User: The target is immunity protein 63 of a polymorphic toxin system from Enterobacterales, possibly one domain of it: MEDISVIQNEVFRLGAKVNVPHNELIIITKPSAYGKPYLHISQDSYEYIYSERGYEFSRKSTKDLDELLYWIIYPAVHQMAVEYELMHRVDDYEDCRKIIFPKLIEYLEKINPLWAKKAEKELPPVSLFN

The starting minibinder is: MVRVIRWSDDKKEVVIAELSEDGKSVIATLDGKRFLIELKENKKGRLRASRAYVIKDGKLIPIKDPDILFTVSRIQ

Co-folded model of the target and the binder:
């Protein structure tokens, strides 16, 4: 497994491609009160854990650095897409995902086109029942 | 007062709810479920759902990705 400083430097390099705010890219290694995911590195795997108020939402494990980097970068880029929609919203009754999801994919494309394709497959379809 | 929209695969639920005293949260009842929604404000004064919880049996159960599940906007 790579050292955390190597991972942190790579996350900063990748986030810089779309000007992700620096504070969104900082890797934490212990649970935070605000529920930011944290990284646990073992001999055999990277574990990326999301917990909040003592409740563990998810624990994802991988040996693949590329997959770990995707898990770290995705939430930061998702937040940027949310902020983009909020800054450009014209109709408060419109489904925000119609702007958020395309923008998220656009940001990921600029960082890693394979991650953009991965995210396209993972995102839920926007509901037609609005 | 705020408008709270909850997005789901099969429906869009809308309620009007009152902001907390500090303006940083709202409790909304949608489809018989009670939600506590914590809010952050961007530089244009627009609100987003930063954290959200289902209120059940006196407990707060966290909701994933509240900022895409809820749209919250001020009404005069």
């Amino acid at each position: 497994m790579e050292d955390i400083s190597v991972i942190q430097n790579e996350v900063f390099r990748l986030g810089a491609k779309v000007n992700v705010p620096h504070n969104e890219l900082i890797i934490i290694t212990k649970p935070s009160a605000y529920g930011k995911p944290y990284l646990h590195i073992s001999q055999d795997s990277y574990e990326y854990i999301y917990s909040e108020r003592g409740y563990e939402f998810s624990r994802k494990s991988t040996k693949d650095l590329d997959e770990l980097l995707y898990w770290i970068i995705y939430p930061a880029v998702h937040q940027m897409a949310v902020e983009y929609e909020l800054m450009h919203r014209v109709d408060d009754y419109e489904d925000c995902r119609k702007i958020i999801f395309p923008k998220l994919i656009e940001y990921l494309e600029k960082i890693n086109p394979l991650w953009a394709k991965k995210a396209e497959k993972e995102l839920p379809p926007v509901s037609l029942f609005n | 007062m705020v408008r709270v929209i909850r997005w789901s695969d099969d429906k869009k639920e809308v309620v009007i709810a009152e902001l907390s005293e500090d303006g940083k949260s709202v409790i909304a009842t949608l489809d018989g479920k009670r939600f506590l929604i914590e809010l952050k404000e961007n530089k244009k004064g627009r609100l987003r759902a930063s954290r959200a919880y289902v209120i059940k049996d006196g407990k707060l159960i966290p909701i994933k990705d509240p900022d895409i599940l809820f749209t919250v906007s001020r009404i005069q």

How does it sit?

Expert: All structures and binding effects here are computed; none is measured. The binder's first strand lies against the target's loop around Tyr93. Binder residues 43 to 48 meet the helix end at Leu86 and Met87, while binder Arg51 forms a salt bridge with target Glu52. From here on, mutated residues are the binder's, and their partners are the target's.

User: The first trial puts phenylalanine in place of Trp7, which rests on Tyr93, Glu94 and Asp95, and arginine in place of Lys12, which hydrogen-bonds to Tyr93's backbone. What is the consequence for binding?

Expert: Predicted binding is essentially unaltered, so the starting design remains the current lead. Phe7 leaves Tyr93 but keeps Glu94 and Asp95, and Arg12 retains the hydrogen bond. Both mutations preserve side-chain character, which may explain the tolerance.

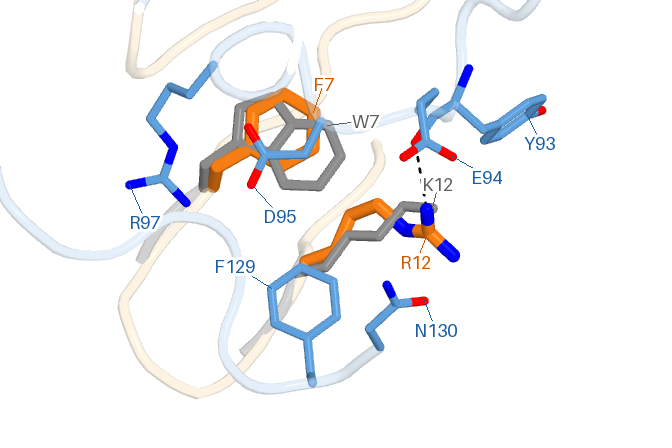
Phe7 and Arg12 near Tyr93, Glu94 and Asp95, with old side chains gray, new ones orange and target residues blue. Only one of the repeated predictions is pictured each time, with dashes for its possible hydrogen bonds; only those that persist from model to model count as bonds in the text.

User: Loop residue Asp67 touches Val82. True or false: leucine in its place would boost affinity.

Expert: False; predicted affinity goes down. Leu67 reaches His78 as well as Val82, but binder Trp7 loses Tyr93. The contacts don't clearly explain the decline.

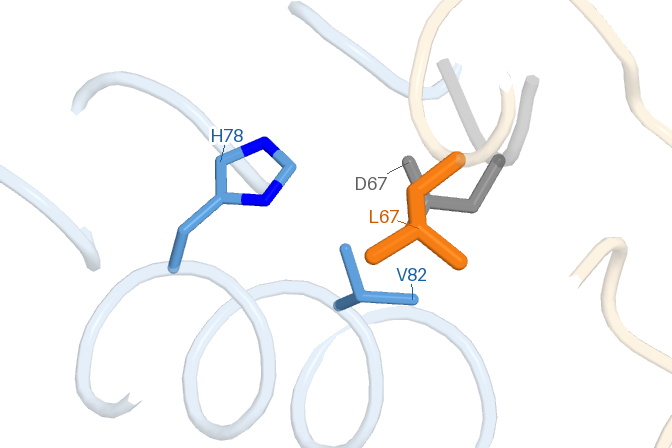
Leucine in place of Asp67, beside His78 and Val82.

User: Take phenylalanine in place of Trp7 again, with aspartate in place of Ile68, a loop residue against Arg97, Ile100 and Phe101. Is that worse at binding?

Expert: No, it's predicted to be far better, and becomes the current lead. Asp68 gives up Ile100, keeps Arg97 and Phe101, and hydrogen-bonds to His78. Phe7 again leaves Tyr93, and binder Arg48 gains Val82 and a hydrogen bond to Gln79. A carboxylate plausibly suits the histidine and positive arginine, though neither mutation is tested alone here.

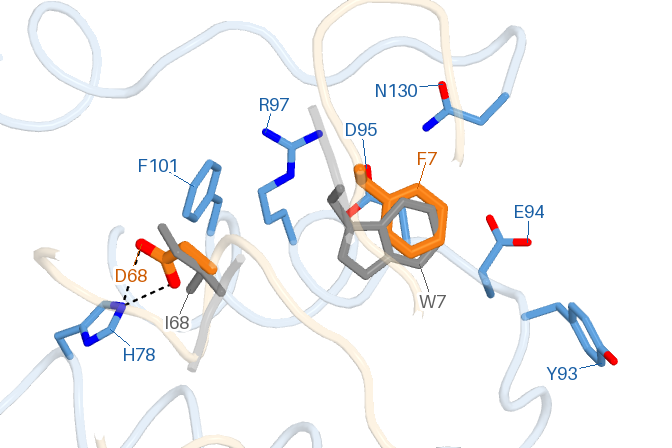
Phe7 and Asp68 with His78, Glu94, Asp95, Arg97 and Phe101.

User: Strand residue Leu60 makes a backbone hydrogen bond to target Arg53. With methionine in its place, do we lose affinity?

Expert: No, affinity is kept in the prediction, and the lead stands. Met60 only grazes Arg53 and Phe57, suggesting that the bond matters little.

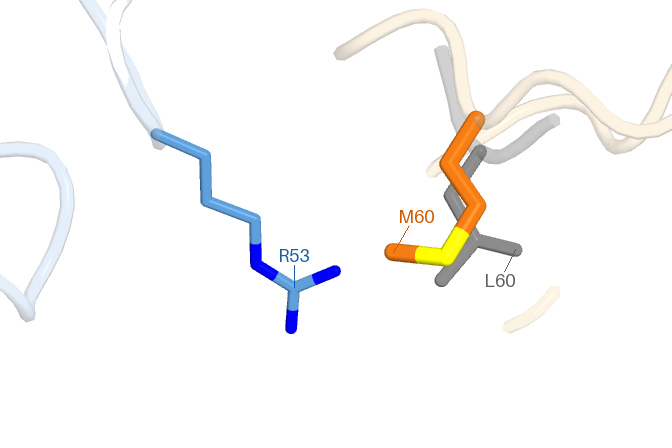
Methionine in place of Leu60, near target Arg53.

User: Binder Tyr53, on a strand, packs against Glu52 and hydrogen-bonds to it. Does phenylalanine in its place outperform the current lead?

Expert: No, they're predicted to perform alike, so tyrosine stays. The ring still meets Glu52, without the bond. The hydroxyl seems dispensable, although shifts elsewhere, including a salt bridge from binder Arg3 to Asp92, could compensate.

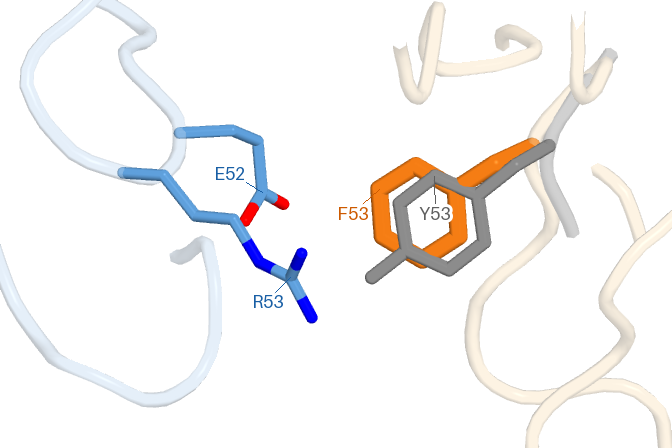
Phenylalanine in place of Tyr53, beside target Glu52 and Arg53.

User: Ile5, on the first strand, leans on Tyr93. Which direction does affinity move with valine in its place?

Expert: Downward, in the model. Val5 loses Tyr93 and merely brushes Asp92. Despite new contacts from binder Val14 and Thr71, isoleucine's extra carbon is apparently missed.

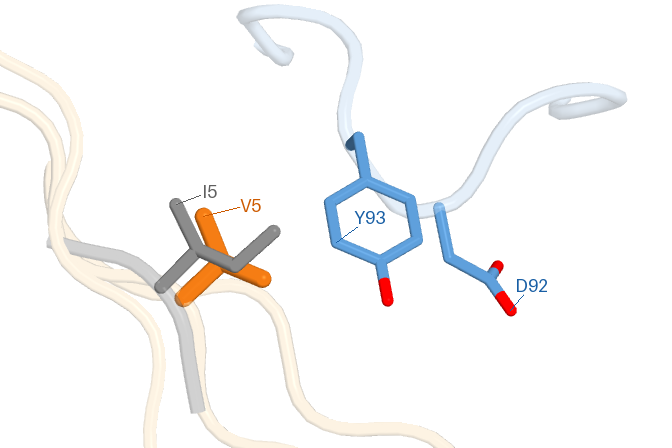
Valine in place of Ile5, near Asp92 and Tyr93.

User: Nearby Arg3 lies against Tyr93 and hydrogen-bonds to it. What does serine in its place mean for binding?

Expert: Predicted binding is greatly reduced, with no reliable placement on the target. Serine is probably too short to cover the tyrosine as arginine does.

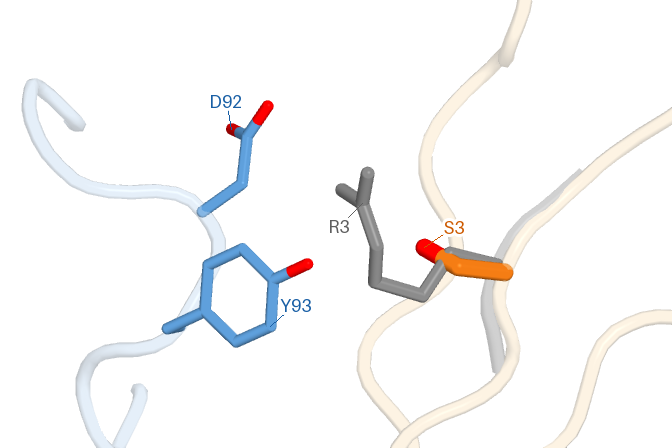
Serine in place of Arg3, overlaid on the lead's pose near Asp92 and Tyr93.

User: Thr71, on the last strand, only skims Arg89, Asp92, Glu94 and Cys96. True or false: leucine in its place would boost affinity.

Expert: True, predicted affinity goes up, and this becomes the current lead. Leu71 settles against Arg89, Asp92 and Cys96. Its larger, nonpolar side chain likely fills space between the cysteine and the carbon portions of the charged residues.

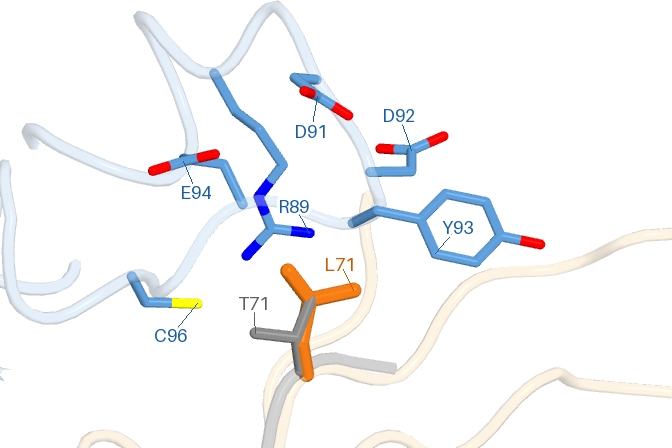
Leucine in place of Thr71, among Arg89, Asp92 and Cys96.

User: Loop residue Lys43 rests on Met87. Is proline in its place worse at binding?

Expert: No, they're comparable in the prediction, and lysine stays. Pro43 makes no lasting contact, but binder Arg46 gains a hydrogen bond to Met87's backbone, perhaps offsetting the loss.

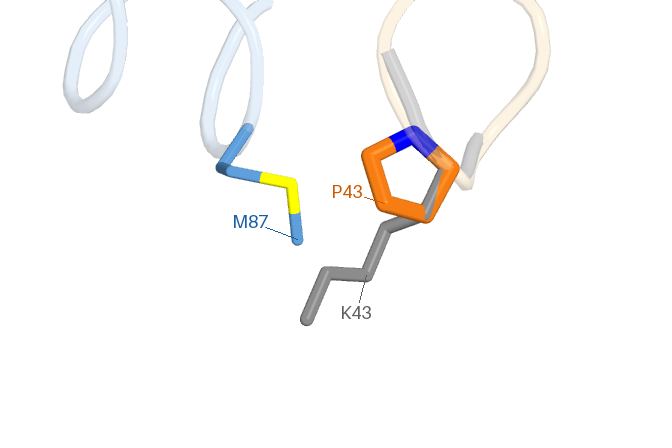
Proline in place of Lys43, near Met87.

User: Strand residue Arg48 hydrogen-bonds to Gln79 and lies across Val82 and Leu86. With tyrosine in its place, do we lose affinity?

Expert: Yes, predicted affinity falls sharply. Tyr48 keeps only Leu86, and binder Leu71 slips off Cys96. A rigid ring apparently cannot follow this helix like arginine, with its flexible stem and hydrogen-bonding tip.

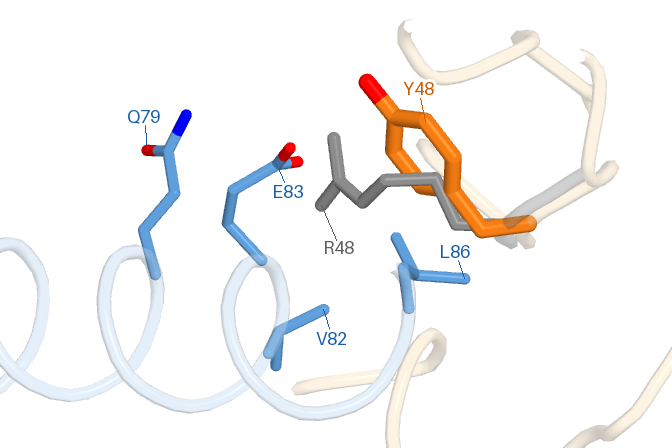
Tyrosine in place of Arg48, near Gln79, Val82 and Leu86.

User: Next come phenylalanine in place of Ile5, against Tyr93, and isoleucine in place of loop residue Ser8, which grazes Arg97, Ser127 and Phe129. Does this outperform the current lead?

Expert: No, it's predicted to underperform. Phe5 contacts Asp92 and Tyr93, while Ile8 finds no consistent partner. Binder Phe7 shifts from Glu94 toward Cys96 and Arg97, and binder Asp68 loses its packing on Arg97. That rearrangement may be costly, but either mutation could cause it.

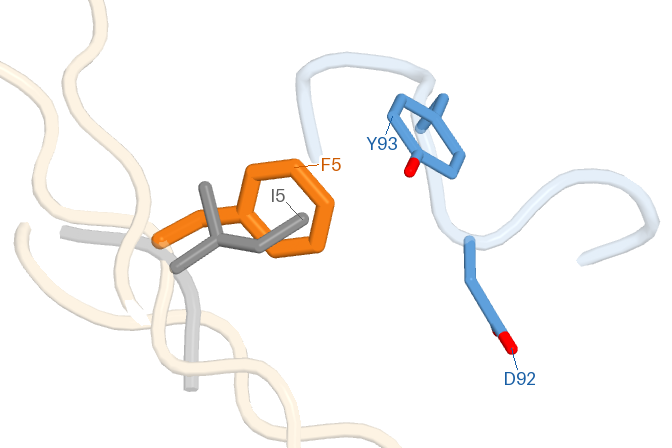
Phenylalanine in place of Ile5, beside Asp92 and Tyr93.

User: Consider tryptophan in place of lightly engaged Ser8, with arginine in place of Pro62, a strand residue on Tyr50 and Phe57. Which way does affinity move?

Expert: Steeply downward, by prediction. Arg62 gains a hydrogen bond to Tyr50 and a salt bridge with Glu52 but leaves Phe57, and Trp8 hardly reaches Arg97. Binder Lys43 loses Met87, and binder Arg48 loses Val82. Lost nonpolar packing may outweigh the new polar links.

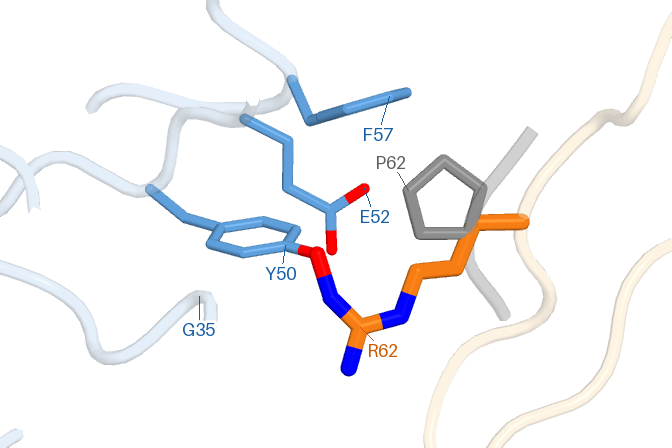
Arginine in place of Pro62, near Tyr50, Glu52 and Phe57.

User: Phe7 now rests on Glu94, Asp95 and Phe129, and strand residue Asn42 on Leu86. What follows from valine in place of Phe7 and aspartate in place of Asn42?

Expert: Much weaker predicted binding, with no trustworthy pose. Losing the ring, adding charge beside a leucine, or both could be responsible.

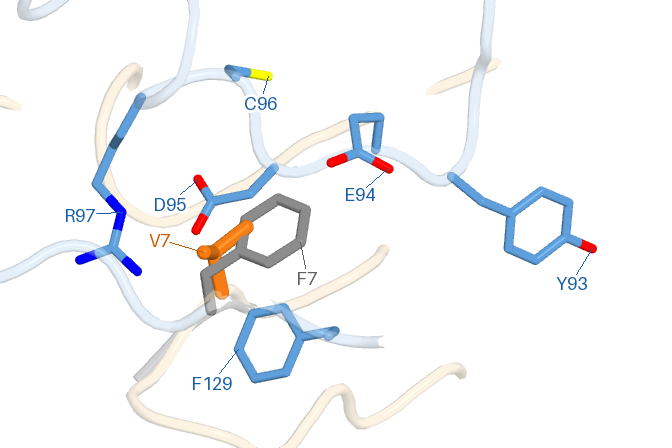
Valine in place of Phe7, overlaid on the lead's pose near Glu94, Asp95 and Phe129.

User: True or false: valine in place of Phe7, alone, would boost affinity over the current lead.

Expert: False; predicted affinity goes down. Val7 keeps Phe129 but loses Glu94 and Asp95, probably for lack of reach. The decline is milder than the pair's, suggesting that Asp42 adds damage of its own.

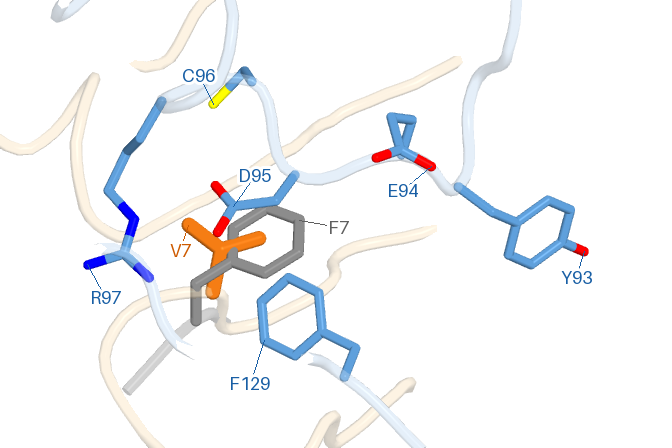
Valine in place of Phe7, near Glu94, Asp95 and Phe129.

User: Take histidine in place of Phe7, and alanine in place of Leu71, which sits on Arg89, Asp92 and Cys96. Is that worse at binding?

Expert: Yes, it's predicted to be worse. His7 keeps only Asp95, and Ala71 scarcely reaches leucine's partners. Thinner packing at both positions is a likely cause, though their shares are unclear.

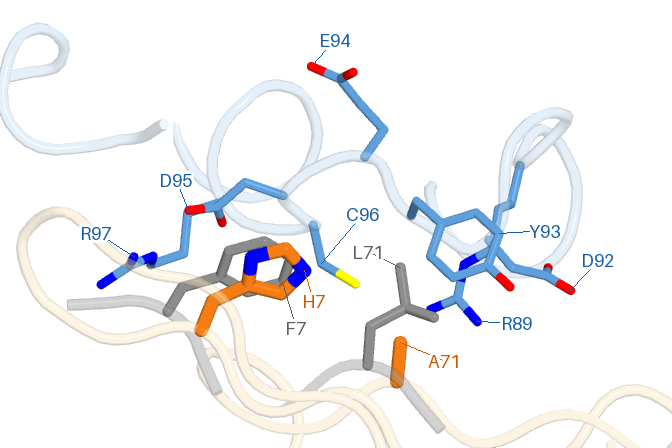
His7 and Ala71 with Arg89, Asp92, Asp95 and Cys96.

User: If valine in place of Phe7 accompanies methionine in place of Arg48, the partner of Gln79, Val82 and Leu86, do we lose affinity?

Expert: Yes, predicted affinity falls a long way, and the pose is uncertain. Valine alone does less harm, which implicates methionine too. Like tyrosine, it lacks arginine's charged tip.

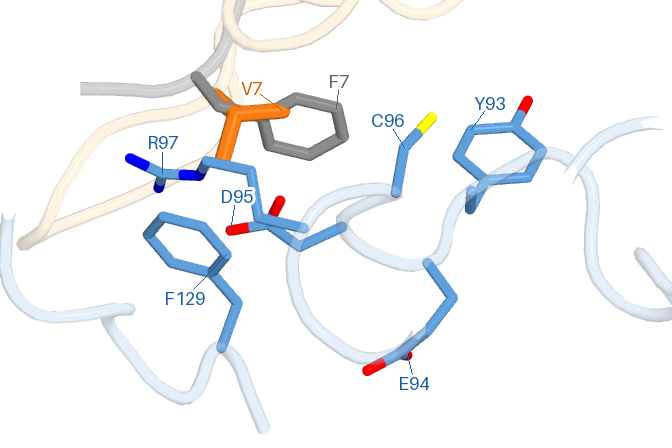
Valine in place of Phe7, overlaid on the lead's pose near Glu94 and Asp95.

User: Loop residue Lys44 touches Met87 and hydrogen-bonds to its backbone. Does glycine in its place, with tryptophan in place of Phe7, outperform the current lead?

Expert: No, it's predicted to underperform badly, with no dependable pose. Glycine removes the side chain and may loosen the loop. Tryptophan is accommodated in the starting design, but this trial cannot separate their effects.

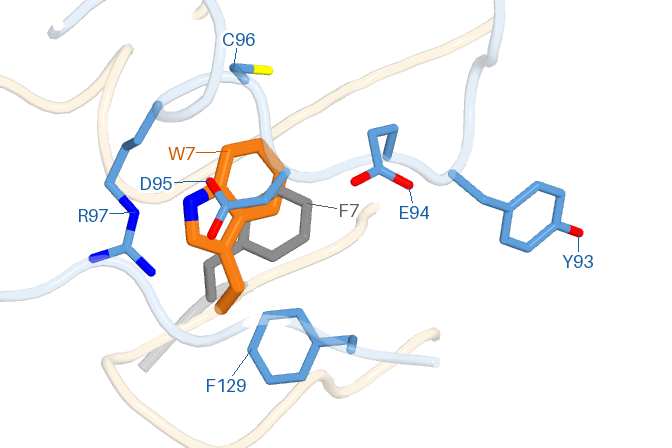
Tryptophan in place of Phe7, overlaid on the lead's pose near Tyr93, Glu94 and Asp95.

User: Arg3 lies on Tyr93, and Asp68 meets His78, Arg97 and Phe101. Where does affinity go with valine in place of Arg3 and glutamate in place of Asp68?

Expert: Far downward in the prediction, leaving the placement unresolved. Valine shortens position 3, as serine does, and glutamate may overshoot the His78 hydrogen bond. Either could contribute.

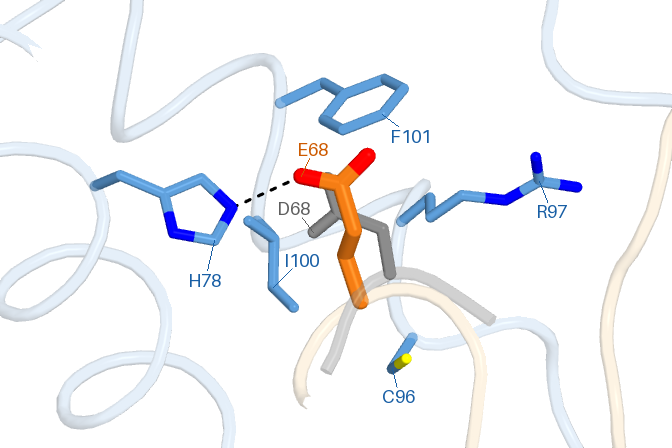
Glutamate in place of Asp68, near His78, Arg97 and Phe101.

User: Loop residue Asp9 makes a backbone hydrogen bond to Ser127, and strand residue Arg46 packs against Leu86 and Arg89, bonding to their backbones. What results from glutamine in place of Asp9 and glutamate in place of Arg46?

Expert: Predicted binding is greatly reduced, and no convincing pose emerges. Glutamate cannot donate arginine's hydrogen bonds to backbone carbonyls, a plausible cause, though glutamine's part is unknown.

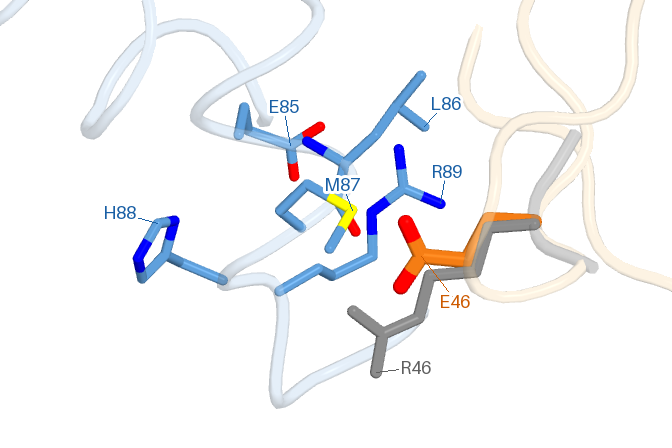
Glutamate in place of Arg46, overlaid on the lead's pose near Leu86 and Arg89.

User: Which design comes out best, and what does this target want?

Expert: The best carries Phe7, Asp68 and Leu71, and is predicted to bind far better than the start: MVRVIRFSDDKKEVVIAELSEDGKSVIATLDGKRFLIELKENKKGRLRASRAYVIKDGKLIPIKDPDDLFLVSRIQ

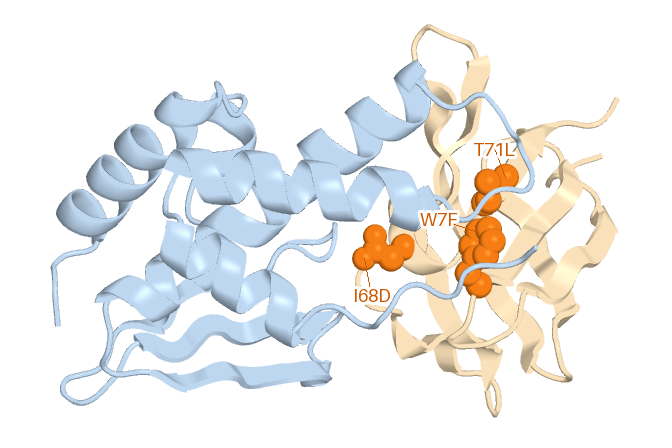
The final complex, target pale blue and binder pale orange, with side chains that differ from the start as orange spheres.

Along the target's Tyr93 loop, the predictions favor a long arginine at binder position 3, isoleucine at 5, a large aromatic ring at 7, and leucine at 71 reaching Cys96. Along the helix from His78 to Met87, they favor arginine at 48, combining packing with a hydrogen bond. Evidence from paired mutations also supports aspartate at 68 beside His78 and Arg97, and keeping Asn42, Lys44, Arg46 and Pro62.

Binder positions 12, 43, 53 and 60 appear to tolerate the substitutions tried. The predictions argue against shrinking the side chains around Tyr93, replacing Arg48 with an uncharged residue, or putting leucine at 67. Extra contacts alone don't ensure better predicted binding, especially when existing packing is lost.